# A nanobody against a ChrR-like cupin

The starting nanobody sat with its CDR3 against target residues in a mostly loop-built surface, flanked by its other CDRs and by framework aromatics. Its target was a ChrR-like cupin domain-containing protein from Actinomycetes.

Target: MKNEREFFSPDTMQWRTGPQPGTAERILSRDEADPEALTRLVRWEPGLDTSLSGVIRHEWVEEVYLLEGDLHDLTLDQTFRAGDFAARPPGMEHGPYRTTGGCVMLEIRYRP

Starting binder: EVQLVESGGGLVQAGGSLRLSCVASGITLGSRPLAWYRQPPGNERDWVATINGGIIEYADSVKGRFTVSRDNAKNTLYLQMNSLEPEDTATYYCWDYNREIWGQGTLVTVSS

Co-folded model of the target and the binder:
Amino acid sequence: MKNEREFFSPDTMQWRTGPQPGTAERILSRDEADPEALTRLVRWEPGLDTSLSGVIRHEWVEEVYLLEGDLHDLTLDQTFRAGDFAARPPGMEHGPYRTTGGCVMLEIRYRP
Amino acid sequence: EVQLVESGGGLVQAGGSLRLSCVASGITLGSRPLAWYRQPPGNERDWVATINGGIIEYADSVKGRFTVSRDNAKNTLYLQMNSLEPEDTATYYCWDYNREIWGQGTLVTVSS
């Protein structure tokens, strides 16, 4: 279960290098017993392109809310922007993606 | 616990060969998208190769010299490195796109 934490401002947090090359993250909430169960802000640098992976599948539930910038889904051939949302059950194929100007997303990960 | 553990690094003379292994535990490699990256001393991590299902792509600097394979019976990803050059000196990492995790790395040093 994710840790208890009342309102705070993520703007006071440093961006840390994300696991995926070309990304940075601010982890807002996490389950200490399951490090893959987290909520984070993630920032993709301009020009990031994930074509090399092809489609991927996570083993967690993932919900994503785009906060800033652009994200082009290469499978759907469609660009998404701030306000757009994705809900991914475990095993859902998604991506690859490309961003021209970079983007920032709120990502929420948990197990069913 | 999910882990990727690289091994097989060492000191080798230019023109030599090494085979690196990345053993997975807590997940089954199957046909999942995986990659090899390398980090030369004092530099950023560079992409080396990606395997996704039956498709393998290589960075231009290693094409014809390096070969990726996987052995699902041993749950292991391999990188066969031939005709090694001093510029191949780096810590080599495997990366799982689905789990977004790195191994701890294995050092390859190529002497002239």

All structures and binding effects here were computed, not measured. Numbering runs sequentially along each chain, without an antibody scheme.

Binder Arg32 and Arg99 paired with target Glu59, the latter arginine also reaching target Glu36, while binder Glu100 bridged target Arg40 and Arg109. Binder Asn98 hydrogen-bonded to the target backbone at Arg57. Binder Pro33, Trp47, Asn52 and Tyr97 gathered around target Leu52 and Ser53, and binder Tyr37, Trp95 and Trp102 covered target Pro19 to Pro21.

## 1. Positions 50, 97 and 98

Changing threonine 50 to leucine, tyrosine 97 to threonine and asparagine 98 to tyrosine was predicted to be highly detrimental to binding. No reliable pose emerged. Losing the ring against target Ser53 and the amide at target Arg57 may both have mattered. The starting design remained the template.

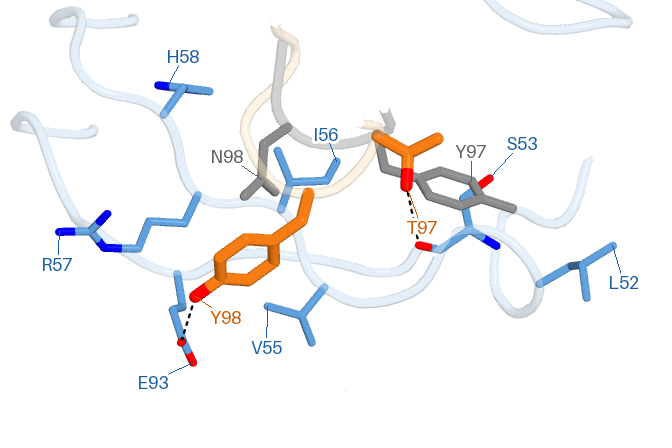
Asparagine 98 to tyrosine and tyrosine 97 to threonine near target Ser53, Arg57 and His58, with old side chains gray, new ones orange and target residues blue. Only one of the repeated predictions is pictured each time, with dashes for its possible hydrogen bonds; some don't hold up in repeat predictions, and the text doesn't count them.

## 2. Positions 32, 33 and 97

Arginine 32 to glycine, proline 33 to arginine and tyrosine 97 to asparagine presumably made the binder far inferior to the template. It could not be placed with confidence, having given up a salt-bridge partner for target Glu59 and both rings that lay against target Ser53.

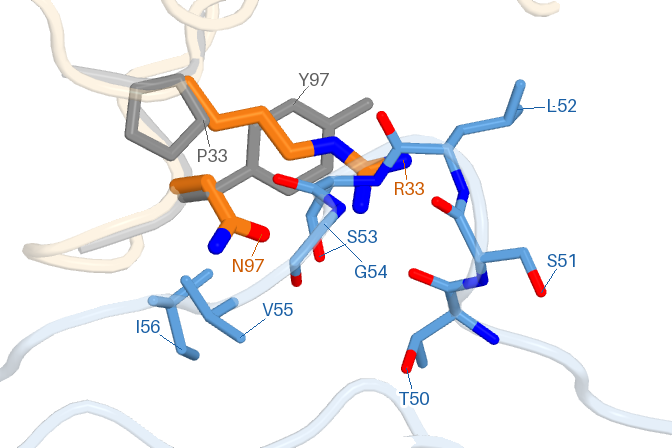
Tyrosine 97 to asparagine and proline 33 to arginine, overlaid on the earlier pose near target Leu52, Ser53 and Ile56.

## 3. Positions 31 and 34

After changing serine 31 to aspartate and leucine 34 to methionine, the complex was predicted to be more stable. Neither CDR1 position touched the target consistently before or after, so contacts did not explain the gain. This variant became the template.

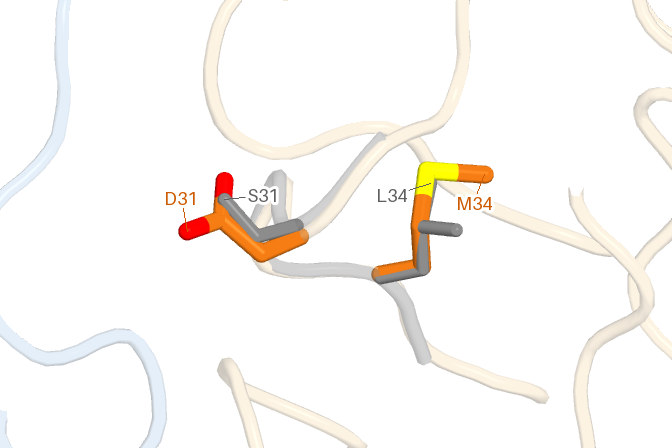
Serine 31 to aspartate and leucine 34 to methionine, with no target residue near enough to draw.

## 4. Positions 54, 57 and 97

Modeling suggested that, with glycine 54 to aspartate, glutamate 57 to lysine and tyrosine 97 to phenylalanine, the binder gained affinity. Binder Phe97 kept the contact with target Ser53 and, along with binder Pro33, now reached target Ile56. A ring without a hydroxyl plausibly suited that aliphatic neighbor, although the change was not tested alone. Binder Asp54 made no lasting contact, and binder Lys57 only grazed target Ser51. All three changes were carried forward.

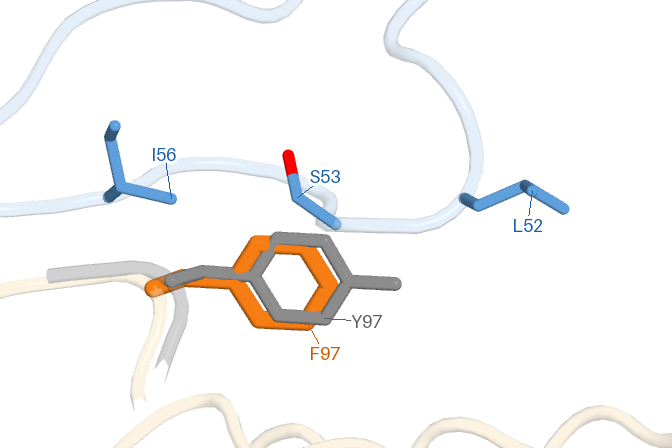
Tyrosine 97 to phenylalanine beside target Leu52, Ser53 and Ile56.

## 5. Positions 27 and 50

With isoleucine 27 to lysine and threonine 50 to phenylalanine, predicted affinity came out far behind the template's. Binder position 27 still only brushed target Glu59. Binder Thr50 had hydrogen-bonded to the backbone of target Leu52, which phenylalanine could only lean against. Its bulk may have displaced its neighbors, since binder Pro33 and Phe97 both left target Ile56.

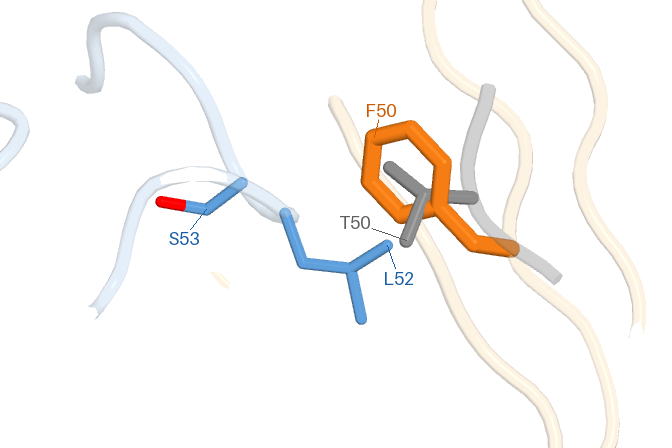
Threonine 50 to phenylalanine beside target Leu52 and Ser53.

## 6. Positions 34, 55 and 56

Changing methionine 34 back to leucine, isoleucine 55 to threonine and isoleucine 56 to leucine was predicted to benefit binding. None engaged the target steadily, so the effect was probably indirect. Binder Asp31 gained a salt bridge to target Arg57 and binder Phe97 reached target Leu52, while binder Arg99 lost packing against target Glu36 but kept the charge pair. This became the template.

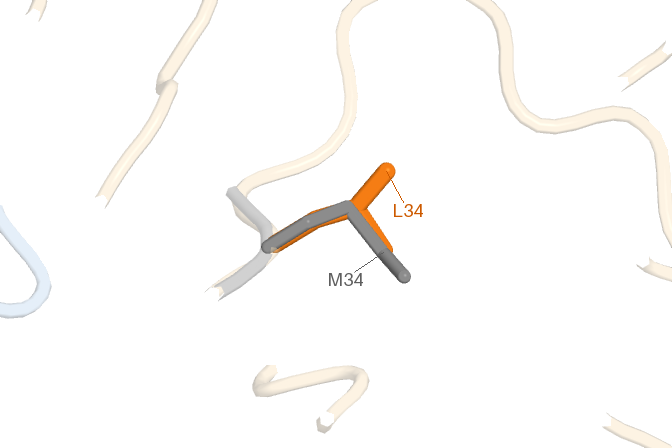
Methionine 34 to leucine, with no target residue within drawing range.

## 7. Positions 27, 32 and 98

Isoleucine 27 to arginine, arginine 32 to proline and asparagine 98 to arginine presumably left a much poorer binder than the template. No dependable pose was found. The proline could not pair with target Glu59, and arginine at binder position 98 might have been repelled by target Arg57.

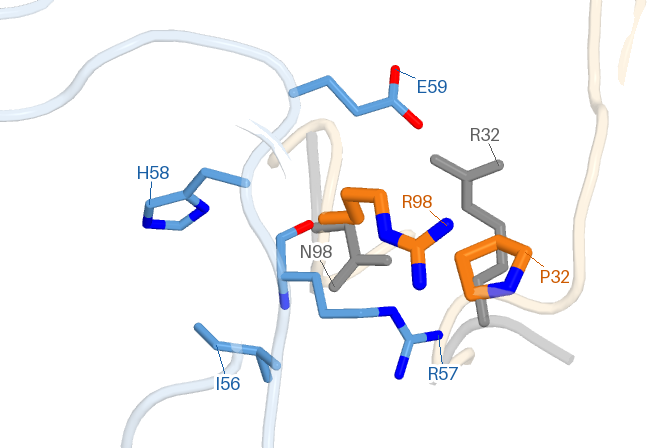
Asparagine 98 to arginine and arginine 32 to proline, overlaid on the earlier pose near target Arg57 and Glu59.

## 8. Positions 27, 32 and 99

Following isoleucine 27 to aspartate, arginine 32 to isoleucine and arginine 99 to isoleucine, the modeled complex was far less stable. Its geometry was uncertain, but both arginines serving target Glu59 were gone and an acid had arrived nearby, a likely electrostatic mismatch.

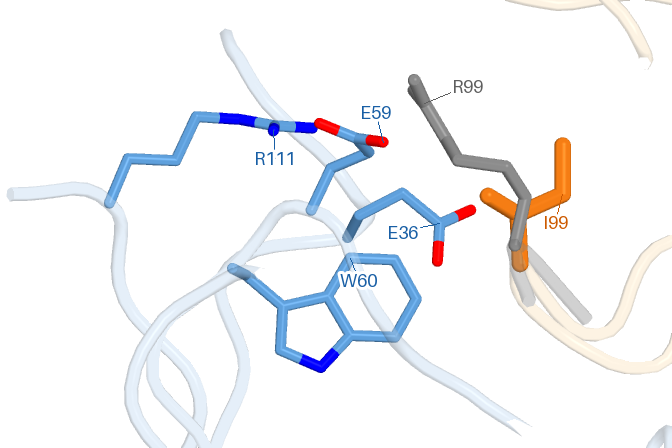
Arginine 99 to isoleucine near target Glu36, Glu59 and Arg111.

## 9. Positions 32 and 99

Modeling suggested that arginine 32 to lysine with arginine 99 to leucine cost a great deal of affinity. The lysine preserved its bridge to target Glu59, whereas the leucine touched that residue but could pair with neither it nor target Glu36. That pointed toward the lost charge, though binder Thr50 and Asn52 also lost hydrogen bonds.

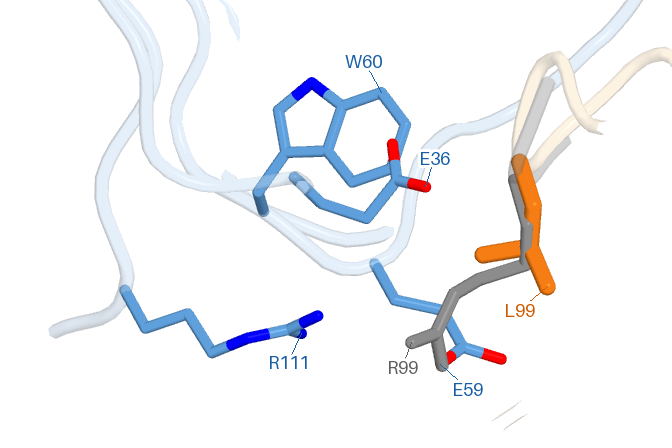
Arginine 99 to leucine near target Glu36, Glu59 and Trp60.

## 10. Positions 98 and 99

The variant with asparagine 98 to leucine and arginine 99 to aspartate fell far behind the template in computed affinity. The leucine rested against target Ile56, His58 and Trp60 without the former hydrogen bonds. The aspartate faced the like charge of target Glu36, and binder Arg32 lost its bridge to target Glu59. Nonpolar contact apparently could not compensate.

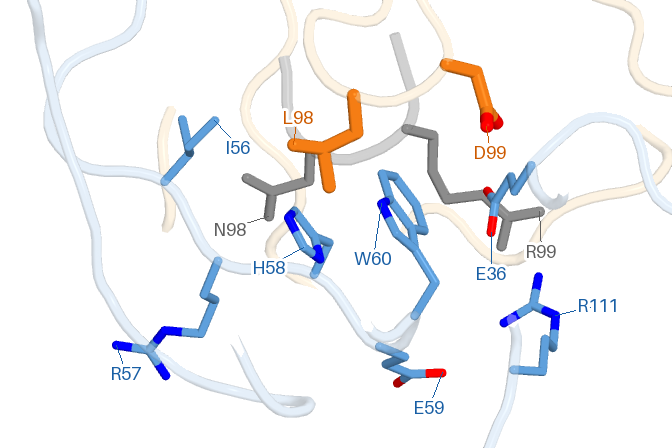
Asparagine 98 to leucine and arginine 99 to aspartate near target Glu36, His58 and Glu59.

## 11. Positions 57, 97 and 100

Changing lysine 57 to arginine, phenylalanine 97 to leucine and glutamate 100 to asparagine was predicted to harm binding severely. The pose was unresolved. In the template, binder Lys57 had hydrogen-bonded to the backbone of target Ser51, and binder Glu100 had paired with target Arg40 and Arg109, a role a neutral amide probably filled poorly.

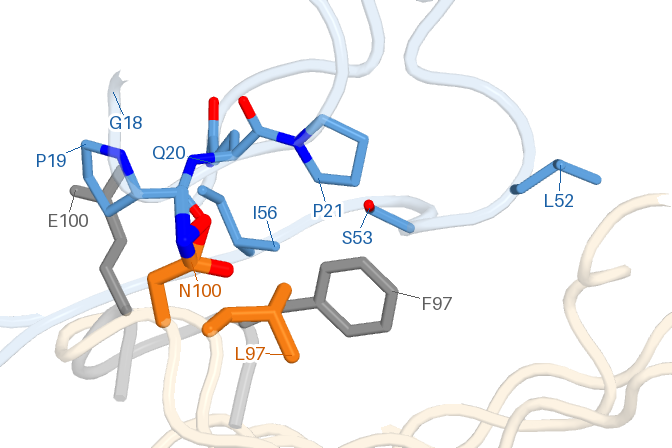
Glutamate 100 to asparagine and phenylalanine 97 to leucine, with target Pro19, Leu52 and Ile56.

## 12. Positions 52, 97 and 100

Asparagine 52 to histidine, phenylalanine 97 to lysine and glutamate 100 to aspartate presumably made binding far weaker than the template's. No convincing pose remained. Histidine may have disrupted hydrogen bonds to the target backbone at Ser53 and Val55, lysine brought charge to a nonpolar patch, and the shorter acid may have missed the target arginines.

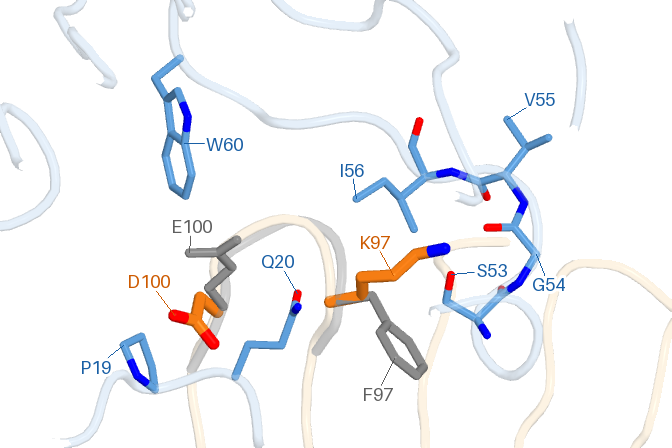
Phenylalanine 97 to lysine and glutamate 100 to aspartate, overlaid on the earlier pose near target Ser53, Ile56 and Trp60.

## 13. Positions 33, 97 and 100

After proline 33 to aspartate, phenylalanine 97 to aspartate and glutamate 100 to methionine, the complex was expected to be much less stable. It gave no trustworthy pose. The chemistry seemed inverted, with acids facing target Ile56 and a nonpolar chain facing the target arginines.

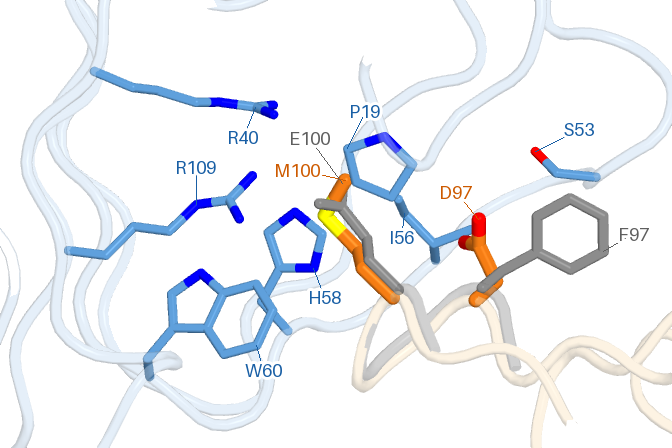
Glutamate 100 to methionine and phenylalanine 97 to aspartate, overlaid on the earlier pose near target Arg40, Ile56 and Arg109.

## 14. Positions 27 and 101

Modeling suggested that, upon changing isoleucine 27 to asparagine and isoleucine 101 to valine, the binder lost affinity sharply. The isoleucines had merely skimmed target Glu59 and Glu36, so losing those contacts hardly explained it. They may have supported the binder's loops, since its Asp31 lost target Arg57 and its Phe97 left target Leu52 and Ile56.

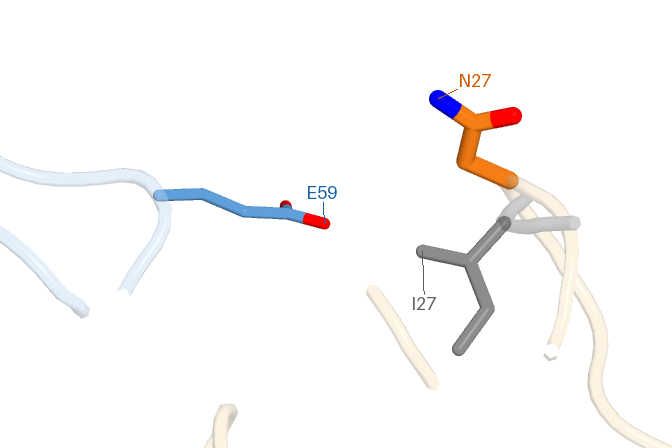
Isoleucine 27 to asparagine near target Glu59.

## 15. Positions 50, 97 and 98

With threonine 50 to serine, phenylalanine 97 to isoleucine and asparagine 98 to aspartate, predicted affinity trailed the template's widely. Without a settled pose the cause was unclear, though isoleucine may have failed to span target Leu52, Ser53 and Ile56 as the ring had.

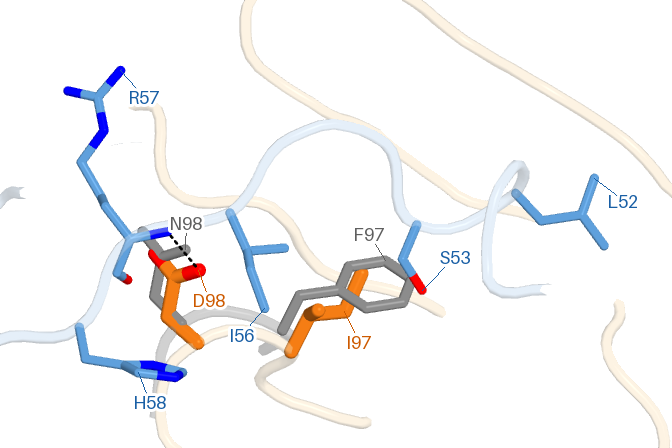
Asparagine 98 to aspartate and phenylalanine 97 to isoleucine near target Leu52, Ile56 and Arg57.

## 16. Positions 31, 57 and 98

Changing aspartate 31 to glutamine, lysine 57 to threonine and asparagine 98 to aspartate was predicted to be strongly detrimental. Binder Asp98 kept the asparagine's contacts and took over the salt bridge to target Arg57 from binder position 31. However, binder positions 50, 52 and 57 all lost hydrogen bonds to the target backbone, which may have outweighed the new pair.

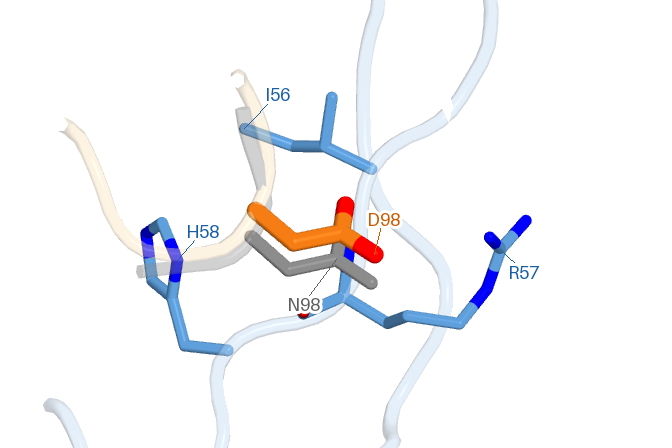
Asparagine 98 to aspartate beside target Ile56, Arg57 and His58.

## 17. Positions 31, 32 and 52

Aspartate 31 to alanine, arginine 32 to tryptophan and asparagine 52 to isoleucine presumably made the binder greatly inferior to the template. The alanine lost target Arg57, while the tryptophan and isoleucine offered only packing against target Glu59 and Ser53, apparently a poor trade for salt bridges and hydrogen bonds.

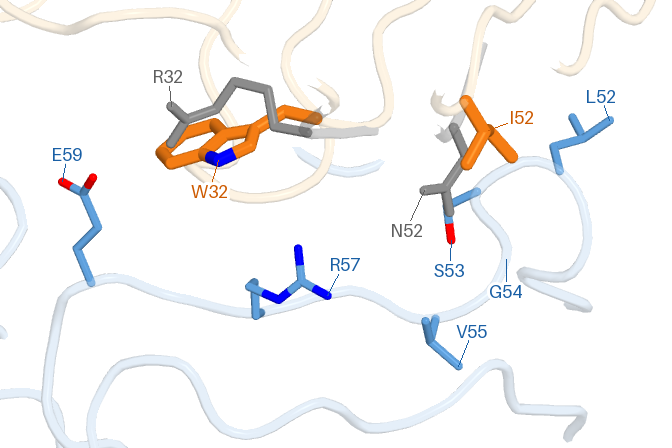
Asparagine 52 to isoleucine and arginine 32 to tryptophan near target Ser53, Val55 and Glu59.

## The best design and what the target favored

Variant 6 was best overall, with predicted binding far better than at the start and a moderately confident interface. It carried serine 31 to aspartate, glycine 54 to aspartate, isoleucine 55 to threonine, isoleucine 56 to leucine, glutamate 57 to lysine and tyrosine 97 to phenylalanine.

Final binder: EVQLVESGGGLVQAGGSLRLSCVASGITLGDRPLAWYRQPPGNERDWVATINGDTLKYADSVKGRFTVSRDNAKNTLYLQMNSLEPEDTATYYCWDFNREIWGQGTLVTVSS

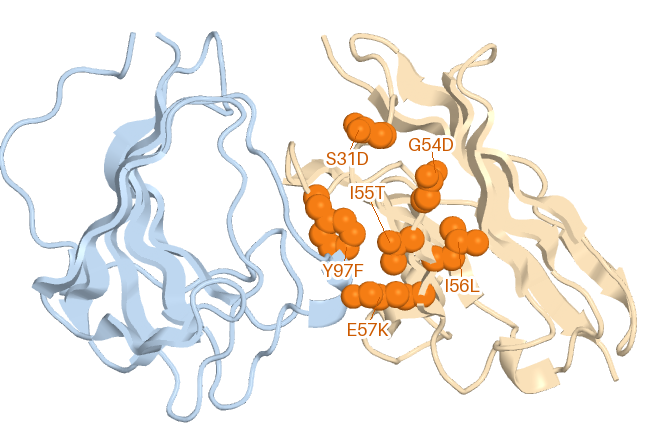
The final complex, with the target pale blue, the binder pale orange and side chains differing from the start as orange spheres.

Because changes always came in groups, individual roles remained inferences. The predictions favored matched charges: binder Arg32 and Arg99 against the target's Glu59 and Glu36 patch, binder Glu100 against target Arg40 and Arg109, and binder Asp31 near target Arg57. They favored binder Thr50, Asn52, Lys57 and Asn98 as hydrogen-bond partners for the target backbone, and nonpolar rings at binder positions 33 and 97 against target Ile56. The binder's Tyr37, Trp47, Trp95 and Trp102 supplied further packing but were never varied.

The predictions argued against trading these polar contacts for hydrophobic bulk, removing the charge at binder position 99 or 100, or giving up the aromatic ring at 97. They also counseled care with binder Ile27 and Ile101, despite how little those touched the target.